# Substitutions in a minibinder against a pyridoxamine 5'-phosphate oxidase family protein

The target is a pyridoxamine 5'-phosphate oxidase family protein from Chloroflexota.

Target sequence: MTTSFEEQVDDFLQAHTTLTLATWTPQGPQAAPLFYAHAWVTDSAGETMLCFYFISNPTSNHCQAFETQPTIAAAIYQDGQEWRQIRGLQLEGRARRATPGADAQQATMVYFAKFPFVAAAQTGAPDGPLELAGPLAESAFYVIEADWLRLIDNTLGFGHREEQVY

Starting binder: RELPIEEYYIDDGVYSAIAYVYPDDDPDKIKVKLEFFDGDDVLFTSTNTIDKDDEDEVEDILENFFDRSKQFLALIQ

Co-folded model of the target and the binder:
């Protein structure tokens, strides 16, 4: 039984929590590890797009970088893999701040579903929602809109690669 | 400025948090305000209203808030 590429990518992304974001600056490339959540989004034209959401301070190096040059790349993999069992996801796309309204609501819903320990009160969590304050008050949700994905999975055969443009 | 009825404190040597208990407009309720600190900086807050009879749970509420705040702090890059 063969699962679709998108099902394989979705399963991979649900099993991982961090991505390494590559950004560009006039002084050269930068990389930053980010905790992410993902969702498959349908645009107004009916086309499927993979979005990644993360929380950052707008003054962070990576946020400043993609505010100027929004084209980014990222990789997701587990450290310490045995070479016959290497699995990883590569992506290219654009990063931006989440827009107020539906974009920010989607980011909140998806992110807190993946990391519920920070969400608004769940059943049995009477301390209520966390509000960011002080130095953290300017933090915001950001979005990566992927337009190319490559899944590497040696467990499906040495050198197994599959990729999709979005 | 309203003074709290009670205060509860937790500290792990790096971060700290305080729960402040206030009366609520509903006499059967109390208001619990929570603040999480990195030194003098408040990084997270939370406010909740609970039954007055559950005031003995405020220390557990504070402990949960403290742990949630540390976990959330780890997510922010």
């Amino acid at each position: 039984m063969t699962t679709s590429f998108e099902e394989q990518v979705d399963d991979f992304l649900q099993a991982h929590t961090t991505l390494t974001l590559a950004t560009w600056t006039p002084q050269g490339p930068q990389a930053a590890p980010l905790f992410y959540a993902h969702a498959w989004v349908t645009d107004s034209a009916g086309e499927t797009m993979l979005c990644f959401y993360f929380i950052s301070n707008p003054t962070s190096n990576h946020c400043q970088a993609f505010e100027t040059q929004p084209t980014i790349a990222a990789a997701i993999y587990q450290d310490g893999q045995e070479w016959r069992q290497i699995r990883g996801l590569q992506l290219e796309g654009r990063a931006r701040r989440a827009t107020p309204g539906a974009d920010a609501q989607q980011a909140t819903m998806v992110y807190f579903a993946k990391f519920p320990f920070v969400a608004a009160a769940q059943t049995g969590a009477p301390d209520g929602p966390l509000e960011l304050a002080g130095p953290l008050a300017e933090s915001a949700f950001y979005v990566i809109e992927a337009d190319w994905l490559r899944l590497i999975d040696n467990t499906l055969g040495f050198g197994h690669r599959e990729e999709q443009v979005y | 400025r309203e003074l709290p009825i009670e205060e509860y404190y937790i500290d792990d040597g790096v971060y700290s948090a305080i729960a402040y208990v206030y009366p609520d407009d509903d006499p059967d309720k109390i208001k619990v305000k929570l603040e999480f600190f990195d030194g003098d900086d408040v990084l997270f807050t939370s406010t909740n209203t609970i039954d007055k009879d559950d005031e003995d749970e405020v220390e557990d509420i504070l402990e949960n808030f403290f742990d949630r705040s540390k976990q959330f702090l780890a997510l922010i890059q």

All structures and outcomes here are model predictions, and experiments might show different effects on binding.

## The binder's helix and C-terminus

Trial 1 applies S69M and L75G to the starting binder, which is the first template (the best design so far). Binder Ser69 grazes target Leu130, while Leu75 lies against target Phe35, Tyr111, Phe115 and Phe117. The pair is predicted to be strongly deleterious. The binder shifts, Met69 meets Leu130, and Gly75 makes only a backbone hydrogen bond with Phe35. Lost aromatic packing is a likely cause, although the two substitutions are not separated.

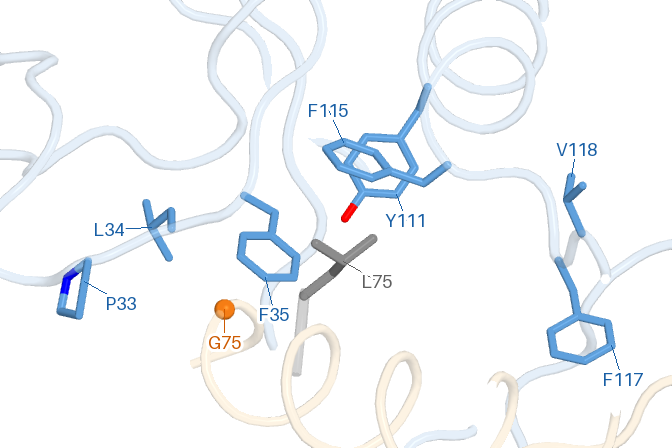
L75G near target Phe35, Tyr111, Phe115 and Phe117, with the old side chain in gray, the new one in orange and target residues in blue. Dashes in these pictures mark polar contacts in a single prediction; the text follows the consensus of the predictions, so the two can differ.

In trial 2, R68F replaces a binder arginine that forms a salt bridge with target Asp127, hydrogen-bonds to the Gly128 backbone and contacts Leu130. The variant ranks far worse. Phe68 reaches target Phe115 in a shifted pose, but its ring can supply neither polar bond, which suggests that those bonds help position the helix.

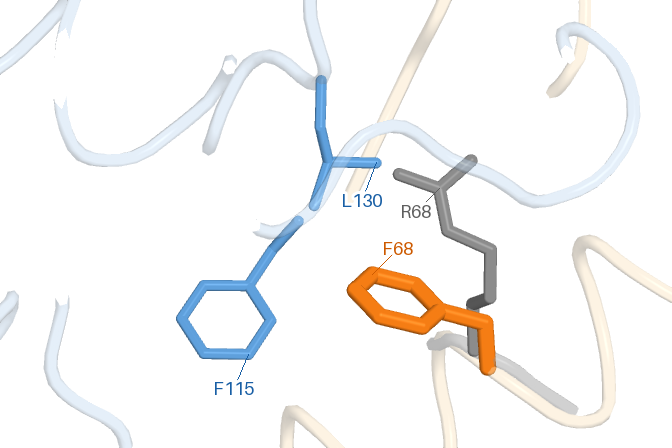
R68F with target Phe115 and Leu130, the old binder superimposed on the new pose.

Trial 3 combines V42F, I61V and Q77E. Binder Val42 bonds backbone to backbone with target Gly134, Ile61 contacts Pro126 and Asp127, and Gln77 touches Leu34 and makes a backbone hydrogen bond with Ile55. The calculation strongly disfavors the set. The binder docks differently, with Phe42 against target Ala120, Val61 lacking a steady partner and Glu77 brushing Asn57 and Ser60. No single substitution can be blamed.

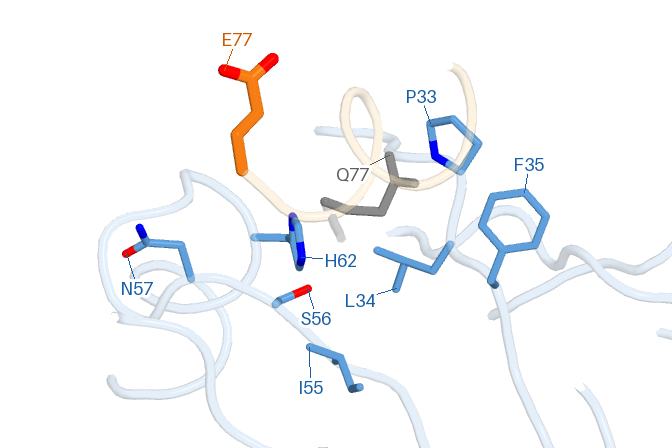
Q77E with target Leu34, Ile55, Asn57 and neighboring residues.

Trial 4 introduces Q71R and L73R at binder positions that contact target Phe117 and Leu136, respectively. The pair is predicted to be beneficial and enters the template. Arg71 stays against Phe117, whereas Arg73 only skims Leu136. Arginine can interact well with an aromatic ring, and added positive charge may help an acidic binder approach an acidic target, but the share of each substitution is unknown.

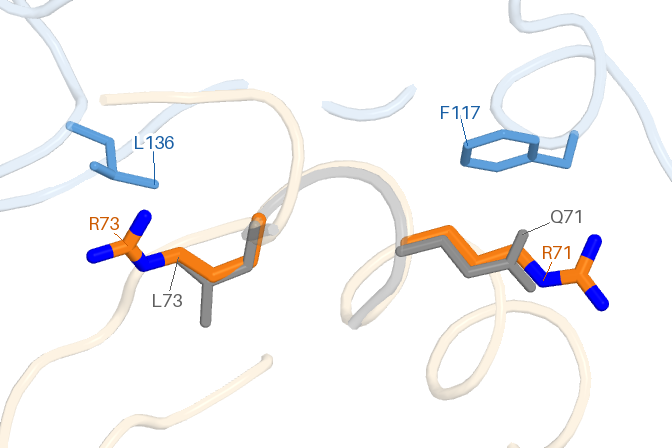
Q71R and L73R beside target Phe117 and Leu136.

## The binder's strand and adjacent helix positions

Trial 5 tests S46R, where the binder's serine hydrogen-bonds to the backbone of target Pro129. The result ranks far worse, and no reliable binding arrangement emerges. Arginine is probably too long for a site so close to the target's main chain.

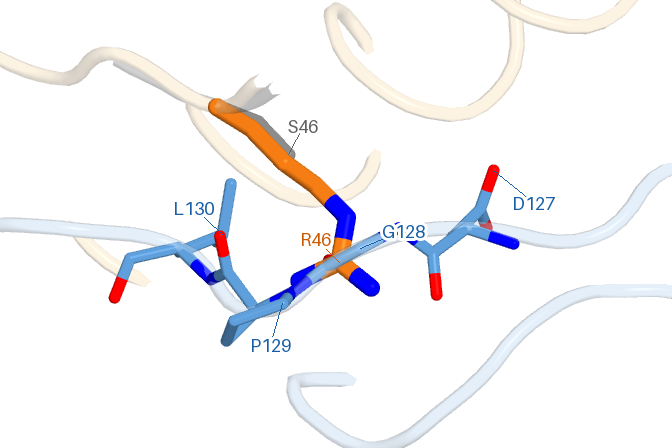
S46R near target Asp127 to Leu130, the variant superimposed on the earlier pose.

F44I, I61V and S69A come together in trial 6. Binder Phe44 rests on target Leu132 and Leu136, Ile61 lightly contacts Pro126 and Asp127, and Ser69 grazes Leu130. This combination ranks better, and all three substitutions are carried forward. Ile44 contacts Leu130 and Leu132, Val61 has no persistent target contact, and Ala69 remains at the edge of Leu130. Isoleucine suits a strand and alanine a helix, so a steadier binder fold may contribute.

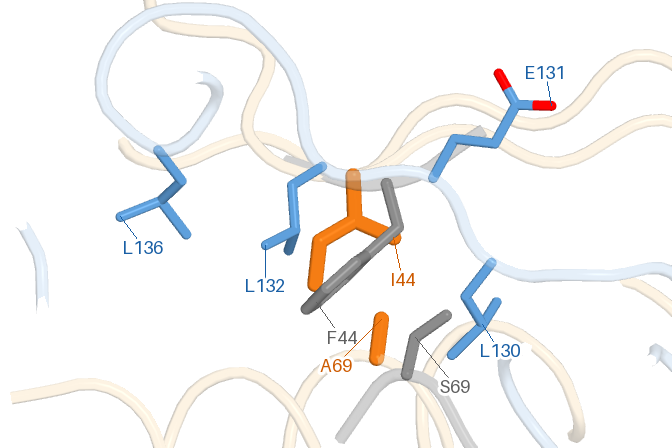
F44I and S69A with target Leu130, Glu131, Leu132 and Leu136.

In trial 7, I44R replaces the binder isoleucine lying against target Leu130 and Leu132. It is predicted to be strongly deleterious. The binder adopts another pose, in which Arg44 forms a salt bridge with target Glu92. The leucine surface apparently accommodates a charge poorly, and the new ion pair does not compensate.

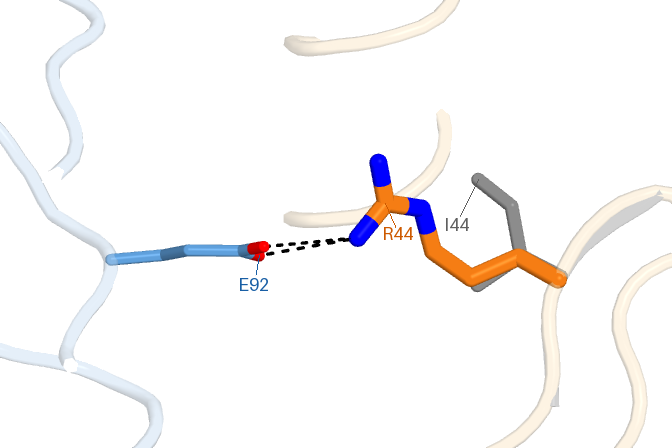
I44R with target Glu92, the old binder superimposed on the new pose.

Trial 8 pairs S46K with L75G. Binder Ser46 hydrogen-bonds to the backbone of target Gly128 and Pro129, and Leu75 contacts Phe35 and Phe117. The pair is strongly disfavored, and the model cannot place the binder with confidence. Either crowding by lysine or the loss of leucine's packing could be responsible.

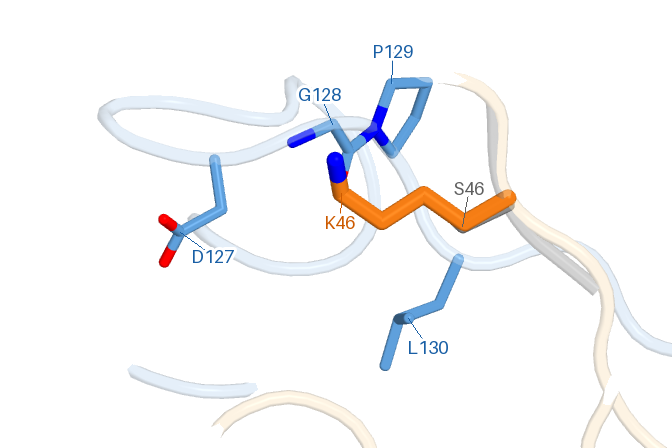
S46K near target Asp127 to Leu130, the variant superimposed on the earlier pose.

Trial 9 makes N48D, R68G and A69N. Binder Asn48 and Arg68 both hydrogen-bond to the backbone of target Gly128, Arg68 also pairs with Asp127 and contacts Leu130, and Ala69 brushes Leu130. The variant ranks far worse and has no dependable pose. It removes a salt bridge, adds negative charge near Asp127 and puts two poor helix formers side by side, any of which might matter.

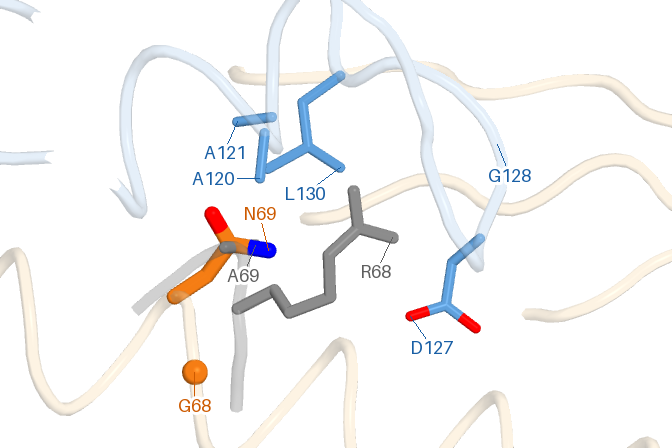
R68G and A69N near target Asp127, Gly128 and Leu130, the variant superimposed on the earlier pose.

## The helix end and the target's aromatic patch

Trial 10 introduces A74I at a binder alanine that makes only marginal contact with target Phe35. The calculation strongly disfavors it and leaves the docking uncertain. So slight a contact explains little, though a bulky, β-branched residue may disturb the helix.

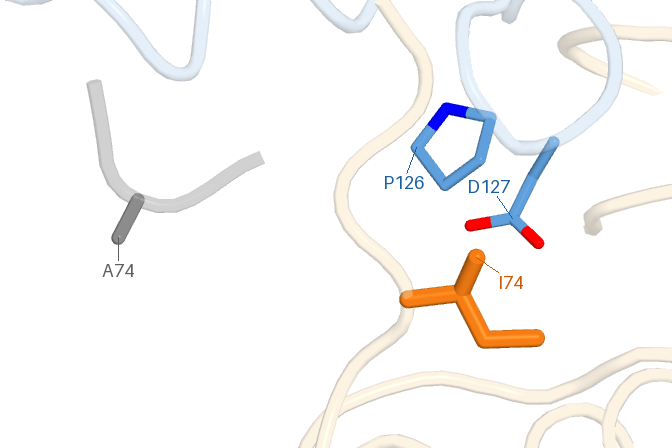
A74I with target Pro126 and Asp127, the variant superimposed on the earlier pose.

In trial 11, L75Y replaces the binder leucine that contacts target Phe35 and Phe117. It is predicted to be beneficial, and the template adopts it. Tyr75 reaches target Phe35, Tyr111, Phe115 and Val118, while binder Phe72 gains contact with Ala121 and Arg73 settles against Leu136. The larger ring probably fills this aromatic patch more completely.

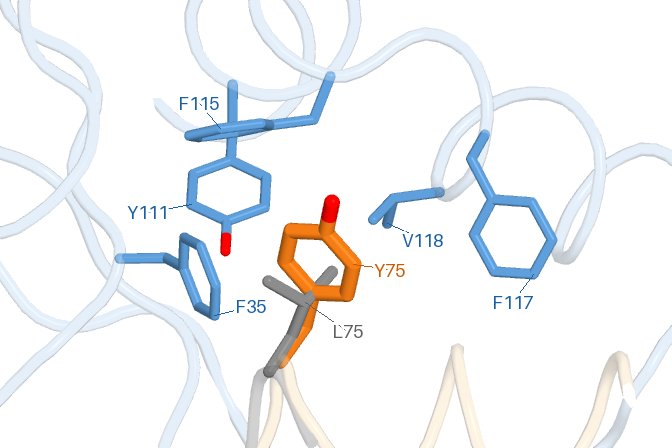
L75Y among target Phe35, Tyr111, Phe115, Phe117 and Val118.

Trial 12 applies Y75I to that tyrosine, with its contacts to target Phe35, Tyr111, Phe115 and Val118. Isoleucine ranks far worse and yields no trustworthy pose. Since leucine is tolerated here, the problem may be branching close to the helix backbone rather than the missing ring alone.

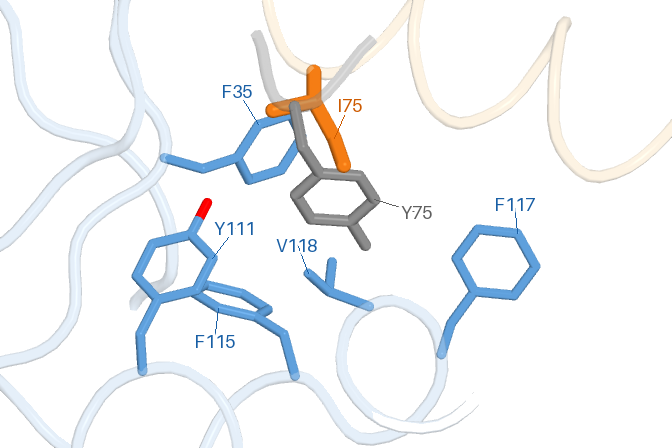
Y75I near target Phe35, Tyr111, Phe115 and Val118, the variant superimposed on the earlier pose.

Trial 13 combines N48R, R71E and Y75G. Binder Asn48 hydrogen-bonds to the backbone of target Asp127, Arg71 lies on Phe117, and Tyr75 occupies the aromatic patch. The predicted effect is strongly deleterious. Arg48 keeps the hydrogen bond and Glu71 still meets Phe117, but Gly75 offers only a backbone hydrogen bond to Tyr111. Binder Arg68 and Phe72 also lose Phe117, suggesting looser packing across the patch.

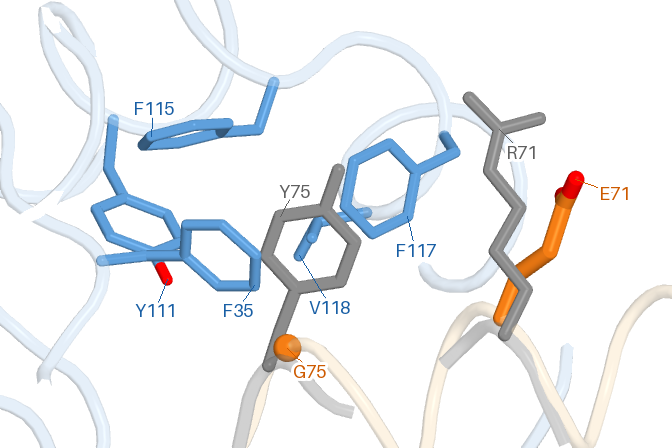
Y75G and R71E with target Phe35, Tyr111, Phe115, Phe117 and Val118.

D28N accompanies Y75G in trial 14. Binder Asp28 sits in a loop with no steady target contact, while Tyr75 touches target Phe35, Tyr111, Phe115 and Val118. The pair ranks far worse. Asn28 also lacks a target partner, and Gly75 again bonds to Tyr111 through its backbone. Removal of the tyrosine ring is therefore the likelier cause.

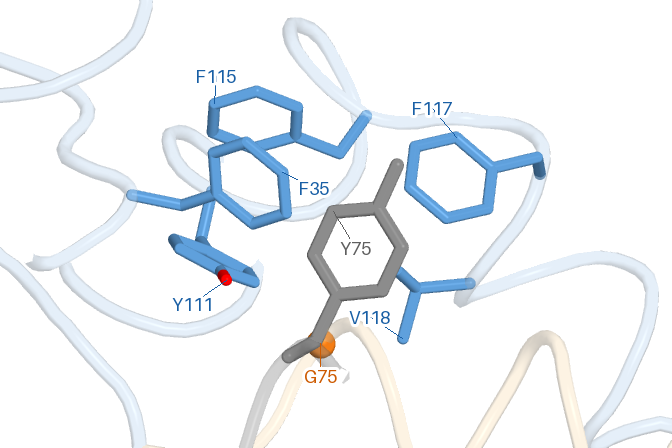
Y75G with target Phe35, Tyr111, Phe115, Phe117 and Val118.

## Binder contacts along target Leu130 to Leu136

Trial 15 makes D41L, I44L and R71E, at binder positions contacting target Pro135, Leu130 and Phe117, respectively. The set is disfavored by the calculation. Leu41 and Glu71 keep the same partners, Leu44 moves to Leu132, and binder Ile76 loses its contact with Leu132. Altered packing or the charge reversal at position 71 could account for the decline.

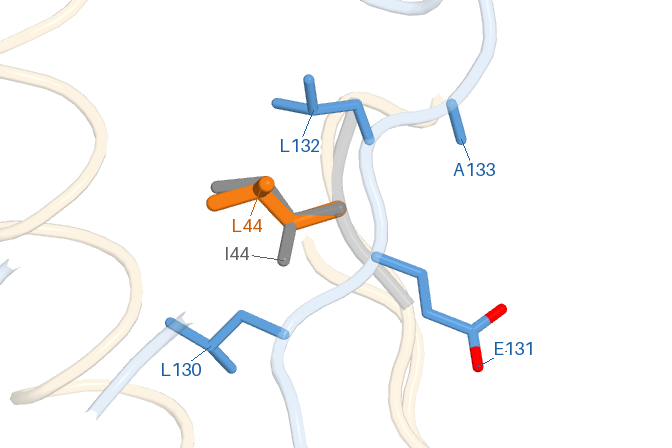
I44L beside target Leu130, Glu131, Leu132 and Ala133.

In trial 16, A69S restores the starting serine where binder Ala69 grazes target Leu130. The reversion is predicted to be strongly deleterious, and the binder's placement becomes uncertain. The contacts do not explain this. Alanine may stabilize the helix, but earlier templates dock with serine here, so the preference seems to depend on the surrounding substitutions.

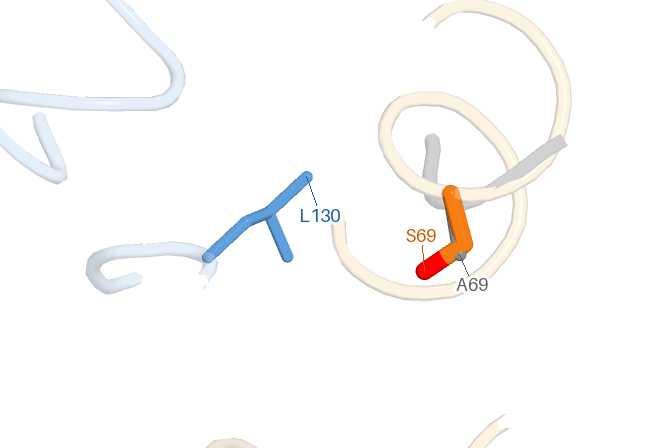
A69S near target Leu130, the variant superimposed on the earlier pose.

Trial 17 tests L43R. Binder Leu43 makes a backbone hydrogen bond with target Ala133 and lies against Pro135 and Leu136. Arginine ranks worse. It retains all of these contacts, so the likely difference is that a flexible, charged side chain suits this nonpolar surface less well.

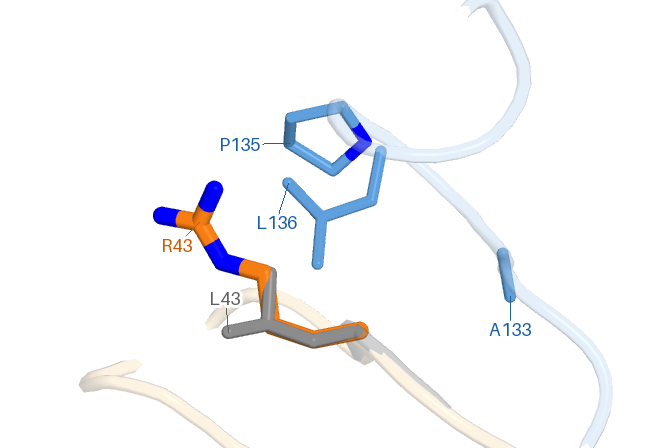
L43R with target Ala133, Pro135 and Leu136.

## The interface as a whole

The best design is the template from trial 11, carrying F44I, I61V, S69A, Q71R, L73R and L75Y. It ranks far better than the starting binder, and its interface is predicted with confidence.

Final binder: RELPIEEYYIDDGVYSAIAYVYPDDDPDKIKVKLEFFDGDDVLITSTNTIDKDDEDEVEDVLENFFDRAKRFRAYIQ

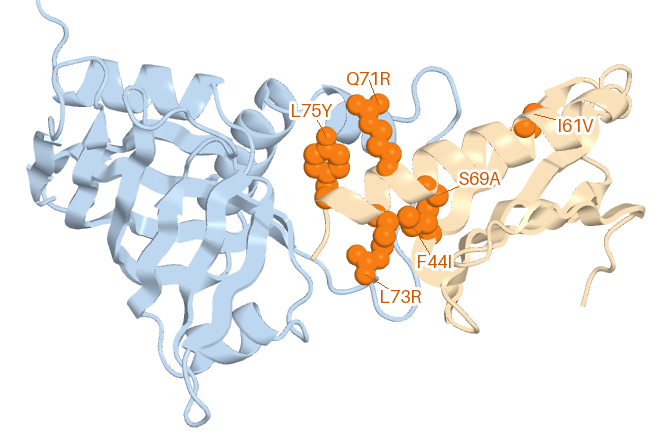
The final complex, with the target in pale blue, the binder in pale orange and side chains that differ from the start as orange spheres.

The predictions favor a binder whose strand pairs with the target's backbone, here through Leu43 and Thr45 to target Ala133 and Glu131. Binder positions 43 and 44 do best with nonpolar side chains, leucine and isoleucine, and arginine is disfavored at both. On the helix, binder Phe65 and Phe72 cover target Leu130, while Phe72 and the nearby Ile76 cover Leu132. Position 75 favors tyrosine in the target's aromatic patch, tolerates leucine, and fares poorly with isoleucine or in any variant containing glycine there.

Around target Asp127 to Pro129, the predictions favor polar partners: a small serine at binder position 46 and an arginine at 68, with Asn48 and Asn64 adding hydrogen bonds. Arginines at binder positions 71 and 73 are favored as a pair, and alanine is preferred at 69 and 74. Long basic residues at 46, phenylalanine at 68, a return to serine at 69 and isoleucine at 74 are best avoided.